# Substitutions at the interface of a minibinder and Gar1

An isoleucine on one strand of Gar1 lay beneath the designed minibinder, touched by both of its interface helices and by the loop between them. The target was this H/ACA RNA-protein complex protein from the TACK group, possibly a single domain of it, and the binder had 89 residues.

Target sequence: MGESLTLLGSTLHLSKSNMLIVRGTRKVPKIGDPVYDNKSRTIGIIYDIIGPVSSPYIVIKPSSDLTPHDLRRLKKVYVKSPLKDIRRKRR

Starting binder sequence: MEFESKEEGIKKAKDAIEPLKALEESPYSKSPKDIFDDAVDIFVALHNQFGMPVEELEKFIEKEMGPSSEWRRKKAEELKEEVIKEIEQ

A model of the two together, with the target as the first chain:
């Protein structure tokens, strides 16, 4: 149940069809994964991933409740990863 | 599309070319038209807003694409052609 934000990448620009283009990191998401801002608020989903794994570019389809103004203010975007919580064990 | 300065516009143009080049490794991407069209619009805006001549835009595209493969050469030509077409409209 516990999850933490992992940096997905830095925003480059908003496309004319209202897609957020992101310079990725080593974190490789999956198409359809939710994307978050630094306050863990959902901002969209992974629409496409381009380029080699070592230098990917991410295309994000924004949530419909965000305006272009809201999107242009995003500098970094995140995905959620399960916490590595070894204290949670069953006997 | 408007930039606060020519320097910003040039930086945005470089940033638009990078995902365009990355398409070479992603033949099944859902985004090739969107990425290509963004690059076109930025170069057209450099001409319209700052008066960059077509010849300068062409040299910029060739330099930044770095046509080291047939795919890159073809894509650079397509980008130049579409930019010129949009400017001449």
């Amino acid at each position: 149940m516990g999850e933490s934000l992992t940096l997905l990448g830095s925003t480059l620009h908003l496309s004319k069809s209202n897609m957020l283009i992101v310079r990725g990191t080593r974190k490789v998401p999956k198409i359809g994964d939710p994307v978050y801002d630094n306050k863990s608020r959902t901002i969209g989903i992974i629409y496409d991933i381009i380029g080699p794994v070592s230098s990917p570019y991410i295309v994000i389809k924004p949530s419909s409740d965000l305006t272009p103004h809201d999107l242009r203010r995003l500098k970094k975007v995140y995905v959620k990863s399960p916490l590595k919580d070894i204290r949670r064990k069953r006997r | 599309m408007e930039f606060e300065s020519k320097e910003e516009g040039i930086k945005k143009a470089k940033d638009a070319i990078e995902p365009l080049k990355a398409l070479e490794e992603s033949p099944y991407s859902k985004s090739p038209k969107d990425i290509f069209d963004d690059a076109v619009d930025i170069f057209v805006a450099l001409h319209n807003q700052f008066g960059m001549p077509v010849e300068e835009l062409e040299k910029f595209i060739e330099k930044e694409m770095g046509p080291s493969s047939e795919w890159r050469r073809k894509k650079a030509e397509e980008l130049k052609e579409e930019v010129i077409k949009e400017i001449e409209q």

That isoleucine was Gar1's Ile50. In the starting model, the binder's first helix ran over the target's Leu12, Arg23 and Tyr57, its loop met Tyr47, Asp48 and Gly51, and its second helix faced His13, Ser15, Lys16 and Ser17. Each mutant was made from the running best and compared with it. All structures and effects came from computed models, and none was measured.

## L23R

The binder's Leu23, in the first helix, rested against Ile50 of the target. Substituting arginine was predicted to destabilize the complex severely, and the substitution was dropped. The mutant could not be placed on Gar1 with confidence, so its contacts were unknown. A long, charged side chain was presumably a poor partner for a hydrocarbon surface that leucine could cover without burying any polar group.

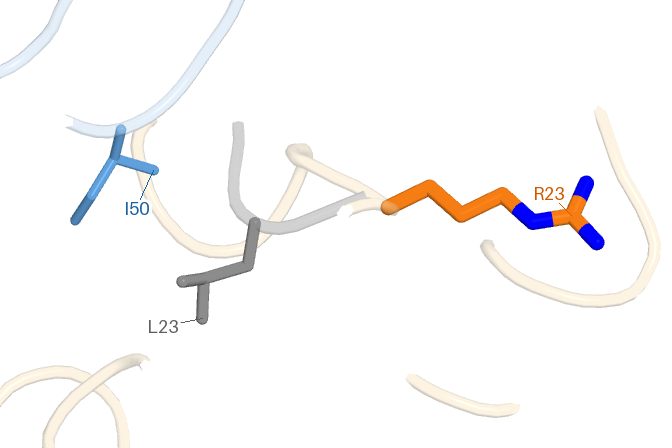
L23R near Gar1's Ile50, with the mutant laid onto the earlier design's pose, the old side chain in gray, the new one in orange and target residues in blue. In every panel, a dashed line is a polar contact in that particular model; the discussion ignores those that don't recur across predictions.

## D41W

Asp41, in the binder's second helix, lay against the target's Lys16 and formed a salt bridge with it. With tryptophan there, the model expected binding to fall, and aspartate stayed. No reliable binding mode emerged. The lost charge or the bulk of the indole could have been responsible, and this mutant alone could not separate the two.

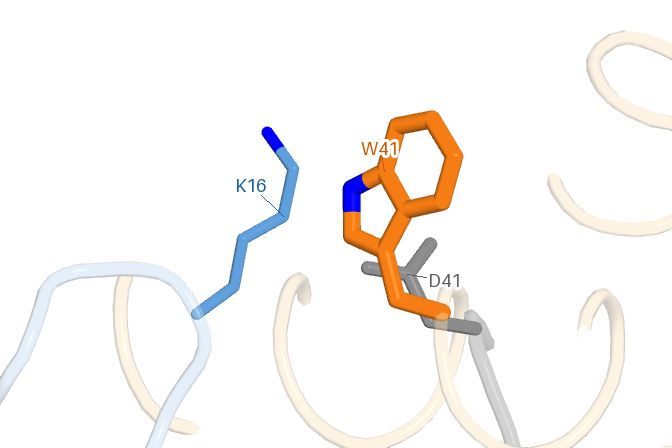
D41W beside Lys16 of the target.

## A22W

The methyl group of Ala22, in the binder's first helix, sat on the ring of Gar1's Tyr57. The tryptophan mutant was predicted to be strongly affinity-reducing and was set aside. Its position on the target was uncertain. Where an alanine already reaches the opposing surface there is usually little spare room, so the indole probably kept the helix from settling.

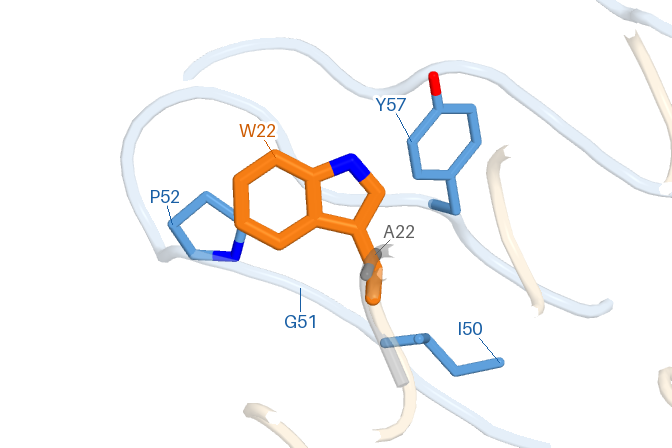
A22W with the target's Ile50, Gly51, Pro52 and Tyr57.

## S26N

Ser26, in the binder's loop, touched Gar1's Ile50 and hydrogen-bonded to the backbone of Gly51. Relative to the running best, predicted binding deteriorated sharply with asparagine, so serine remained. The model found no convincing arrangement of the complex. Asparagine can also make hydrogen bonds, but its amide is larger and reaches farther than a serine hydroxyl, which may have been a poor fit so close to the target's backbone.

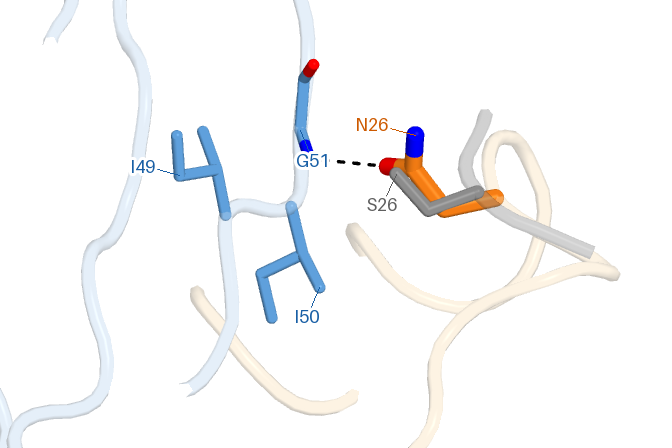
S26N next to Ile49, Ile50 and Gly51 of Gar1.

## K30T

The binder's loop residue Lys30 lay along the target's Tyr47 and hydrogen-bonded to that residue's backbone, while its own backbone bonded to Asp48. Threonine was judged likely to impair engagement with the target and was not kept. The bond to Asp48 survived, as a main-chain interaction often will, but both contacts with Tyr47 vanished. Threonine was apparently too short to replace either the aliphatic stem or the amino tip of lysine.

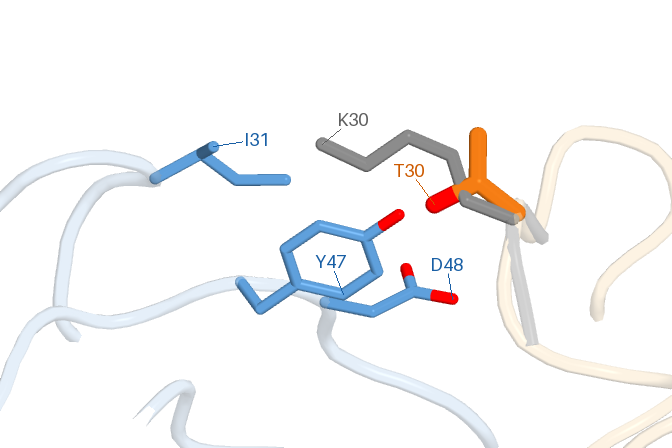
K30T with Gar1's Ile31, Tyr47 and Asp48.

## D41Q

Here the binder's Asp41, the salt-bridge partner of Gar1's Lys16, became glutamine. The predicted stability of the complex was essentially unchanged, and the running best kept its aspartate. Glutamine only grazed Lys16. The salt bridge therefore seemed to contribute little, as is common for ion pairs exposed to water, and the earlier result with tryptophan more likely reflected size or hydrophobicity than lost charge.

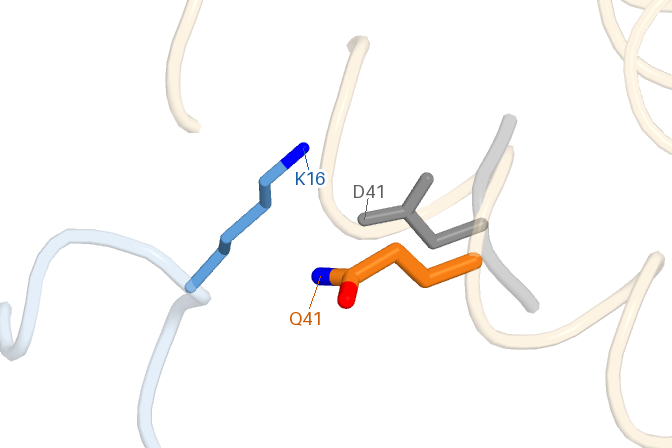
D41Q beside the target's Lys16.

## D34L

Asp34, in the binder's second helix, hydrogen-bonded to Ser15 and Ser17 of Gar1. For leucine, the model expected binding to rise substantially, and this mutant became the running best. Leu34 gave up both hydrogen bonds and instead nestled against the target's Met19 and Val59. The likely explanation was that aspartate had been sitting beside a nonpolar patch it could not use. Covering that patch appeared to be worth more than bonds to serines that water could satisfy just as well.

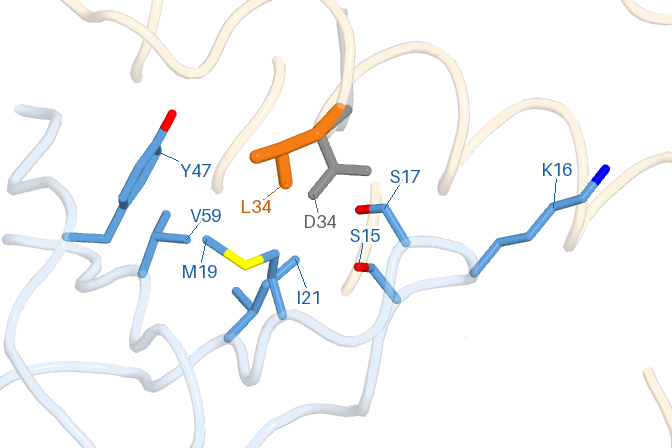
D34L among Gar1's Ser15, Lys16, Ser17, Met19, Ile21, Tyr47 and Val59.

## S26Q

On the new D34L background, the binder's Ser26, which met Gar1's Ile50 and the Gly51 backbone, was changed to glutamine. The mutant was classed as affinity-reducing in the prediction and was discarded. Gln26 still leaned on Ile50 but made no hydrogen bond to Gly51. Together with asparagine, it suggested that an amide could not stand in for the short hydroxyl, although glutamine's flexibility may have made it easier to accommodate.

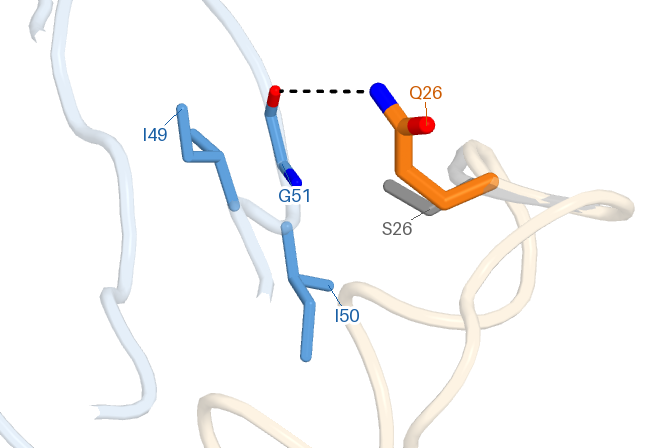
S26Q next to the target's Ile49, Ile50 and Gly51.

## E18R

Glu18, in the binder's first helix, lay against Gar1's Tyr57. With arginine, predicted binding fell below that of the running best, so glutamate stayed. Arg18 kept the contact with the tyrosine but brought its positive charge close to the target's Arg23. Repulsion between the two was the most plausible cause of the loss.

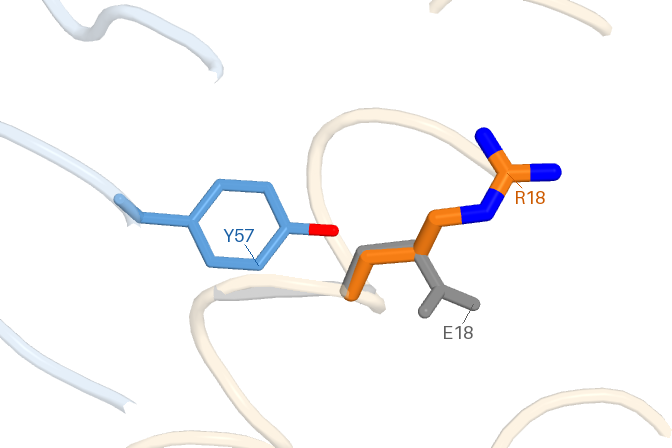
E18R beside Tyr57 of Gar1.

## E25P

Glu25, at the end of the binder's first helix, touched the target's Pro52. Proline was expected to impair engagement badly and was not carried forward. Pro25 sat against Gar1's Gly51 instead, and the binder's Ala22 gained a main-chain hydrogen bond to that glycine. These contacts did not explain so large a loss. Proline lacks an amide hydrogen and restricts the backbone, so it may have distorted the helix end that leads into the binding loop.

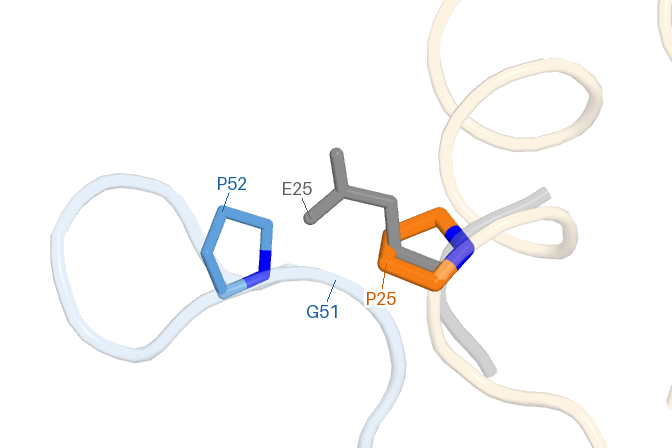
E25P with Gly51 and Pro52 of the target.

## S29A

The hydroxyl of Ser29, in the binder's loop, hydrogen-bonded to Gar1's Asp48. Alanine was predicted to stabilize the complex, and S29A joined D34L in the running best. Ala29 only brushed the target's Asp48 and Ile50. Elsewhere, the binder's Met1 came to rest on His13 and its Ser31 on Tyr47, while its Glu25 left Pro52. The hydrogen bond was evidently dispensable, perhaps because the binder's Lys30 and Ser31 also held Asp48, and the gain may have come from a small resettling of the whole binder.

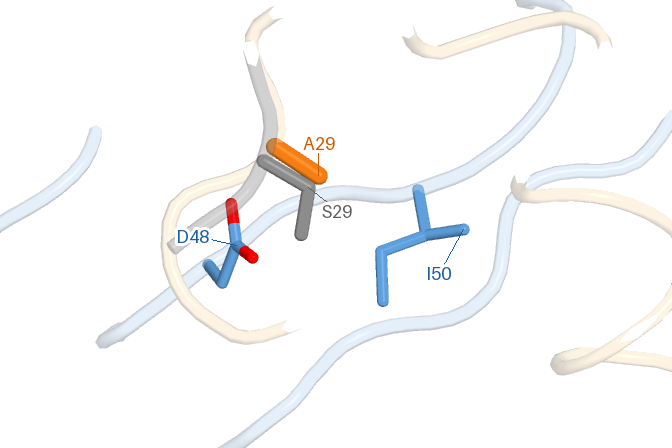
S29A near Gar1's Asp48 and Ile50.

## I35M

Ile35, in the binder's second helix, pressed against the target's Ile50. For methionine, the model expected a steep fall in binding, and isoleucine was retained. Met35 still touched Ile50 and also reached Gar1's Ile21, but the binder's Asp38 lost its own contact with Ile21. The longer, more flexible chain may have crowded its neighbour and fitted less snugly than the compact, branched isoleucine. Being hydrophobic did not appear to be enough here.

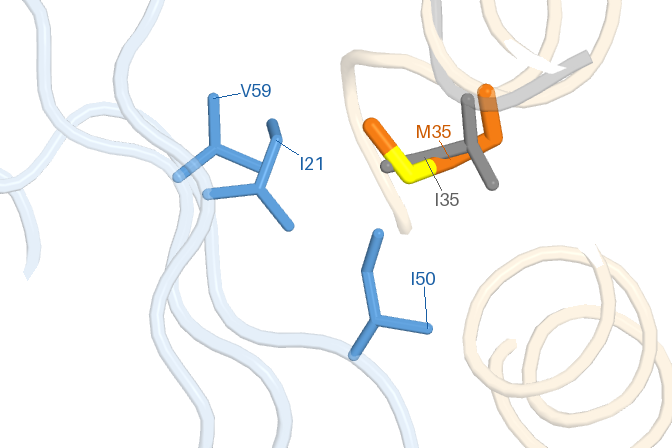
I35M with the target's Ile21, Ile50 and Val59.

## P19V

Pro19 sat within the binder's first helix, against Gar1's Tyr57. The valine mutant was predicted to be affinity-enhancing and became the running best, keeping D34L and S29A. Val19 lay on the same tyrosine, and the binder's Glu18 lost its contact with the ring, so the contacts offered no clear reason for the gain. Valine may have let the helix adopt a more regular shape by restoring a backbone amide hydrogen, while still giving the ring a nonpolar partner.

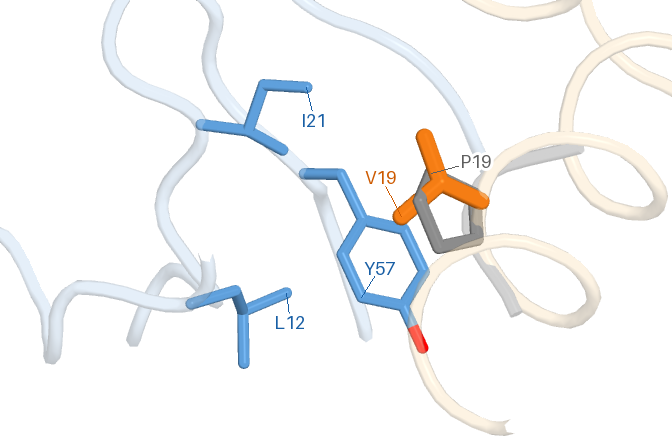
P19V among Gar1's Leu12, Ile21 and Tyr57.

## L34R

The binder's Leu34, which covered the target's Met19 and Val59, was replaced by arginine. Modelled binding deteriorated greatly against the running best, and leucine stayed. Arg34 hydrogen-bonded to Gar1's Ser17 and still touched Met19, but no longer Val59. The binder's Ser31 also lost its packing against Tyr47 and Asp48, along with a hydrogen bond to the latter. As with the original aspartate, bonding to serine seemed poor compensation for placing a charge by this nonpolar patch, and arginine apparently disturbed the loop as well.

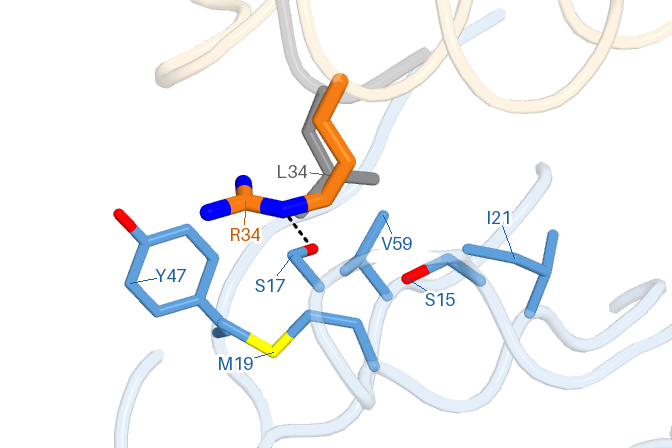
L34R with the target's Ser15, Ser17, Met19, Ile21, Tyr47 and Val59.

## S26T

The binder's Ser26, still against Gar1's Ile50 and bonded to the Gly51 backbone, was changed to threonine. Engagement with the target was expected to be preserved, and the running best stood. Thr26 kept both interactions, and the binder's Ala22 picked up a contact with Ile50. Unlike the amides, threonine holds a hydroxyl at the same distance from the backbone as serine does, which probably explained the tolerance.

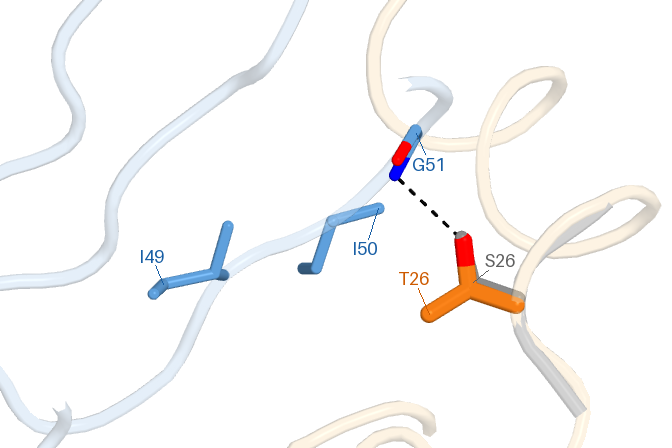
S26T next to Gar1's Ile49, Ile50 and Gly51.

## L34I

The binder's Leu34, lying on the target's Met19 and Val59, was exchanged for its isomer isoleucine. The predicted stability of the complex stayed about the same, and leucine was kept. Ile34 touched Met19 but not Val59. The contact with Val59 thus seemed inessential, and what distinguished leucine and isoleucine from aspartate and arginine was more likely their uncharged, aliphatic character.

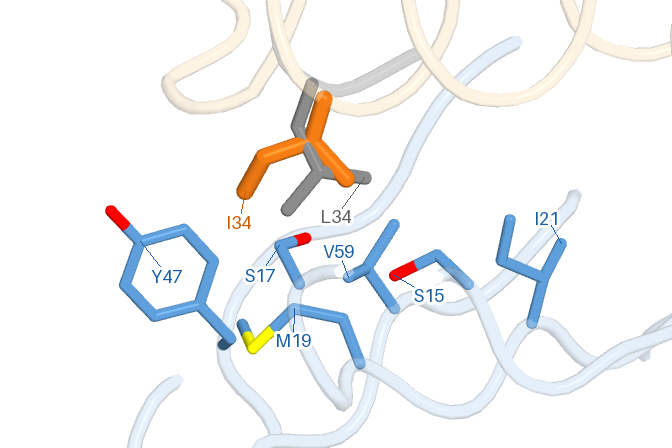
L34I among Ser15, Ser17, Met19, Ile21, Tyr47 and Val59 of Gar1.

## The resulting design and what Gar1 favored

The best design overall carried P19V, S29A and D34L. It was predicted to bind far better than the starting design, with a confidently modelled interface.

Final binder sequence: MEFESKEEGIKKAKDAIEVLKALEESPYAKSPKLIFDDAVDIFVALHNQFGMPVEELEKFIEKEMGPSSEWRRKKAEELKEEVIKEIEQ

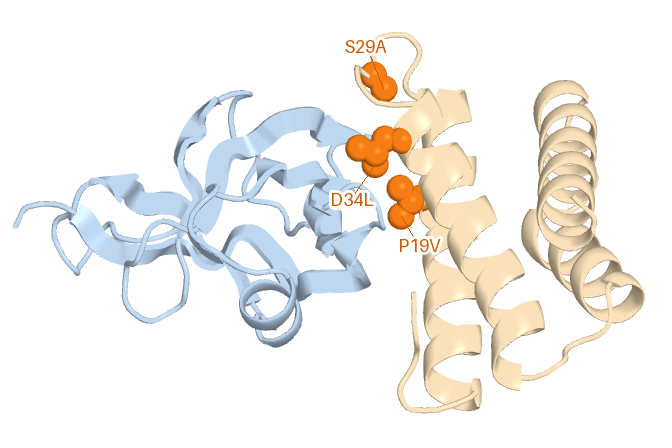
The whole final complex, with Gar1 in pale blue, the binder in pale orange and the side chains that differ from the start as orange spheres.

The predictions favored a close-fitting nonpolar centre. On the binder, that meant leucine or isoleucine at position 34 against Gar1's Met19, Leu23 and Ile35 against Ile50, and the small Ala22 with Val19 against Tyr57. In the binder's loop, they favored serine or threonine at 26 to bond with the Gly51 backbone, alanine over serine at 29, and the long Lys30 beside Tyr47. The binder's Asp15, Ser31 and Asp38 also contacted the target but were never varied, so their importance remained untested.

The models argued against charge at binder positions 23 and 34, tryptophan at 22 or 41, amides at 26, methionine at 35, proline at 19 or 25, and a positive residue at 18 near the target's Arg23. Polar contacts were of unequal value: those to Gar1's backbone appeared worth keeping, whereas the salt bridge to Lys16 and the bonds from position 34 to Ser15 and Ser17 could be given up without a predicted loss of binding.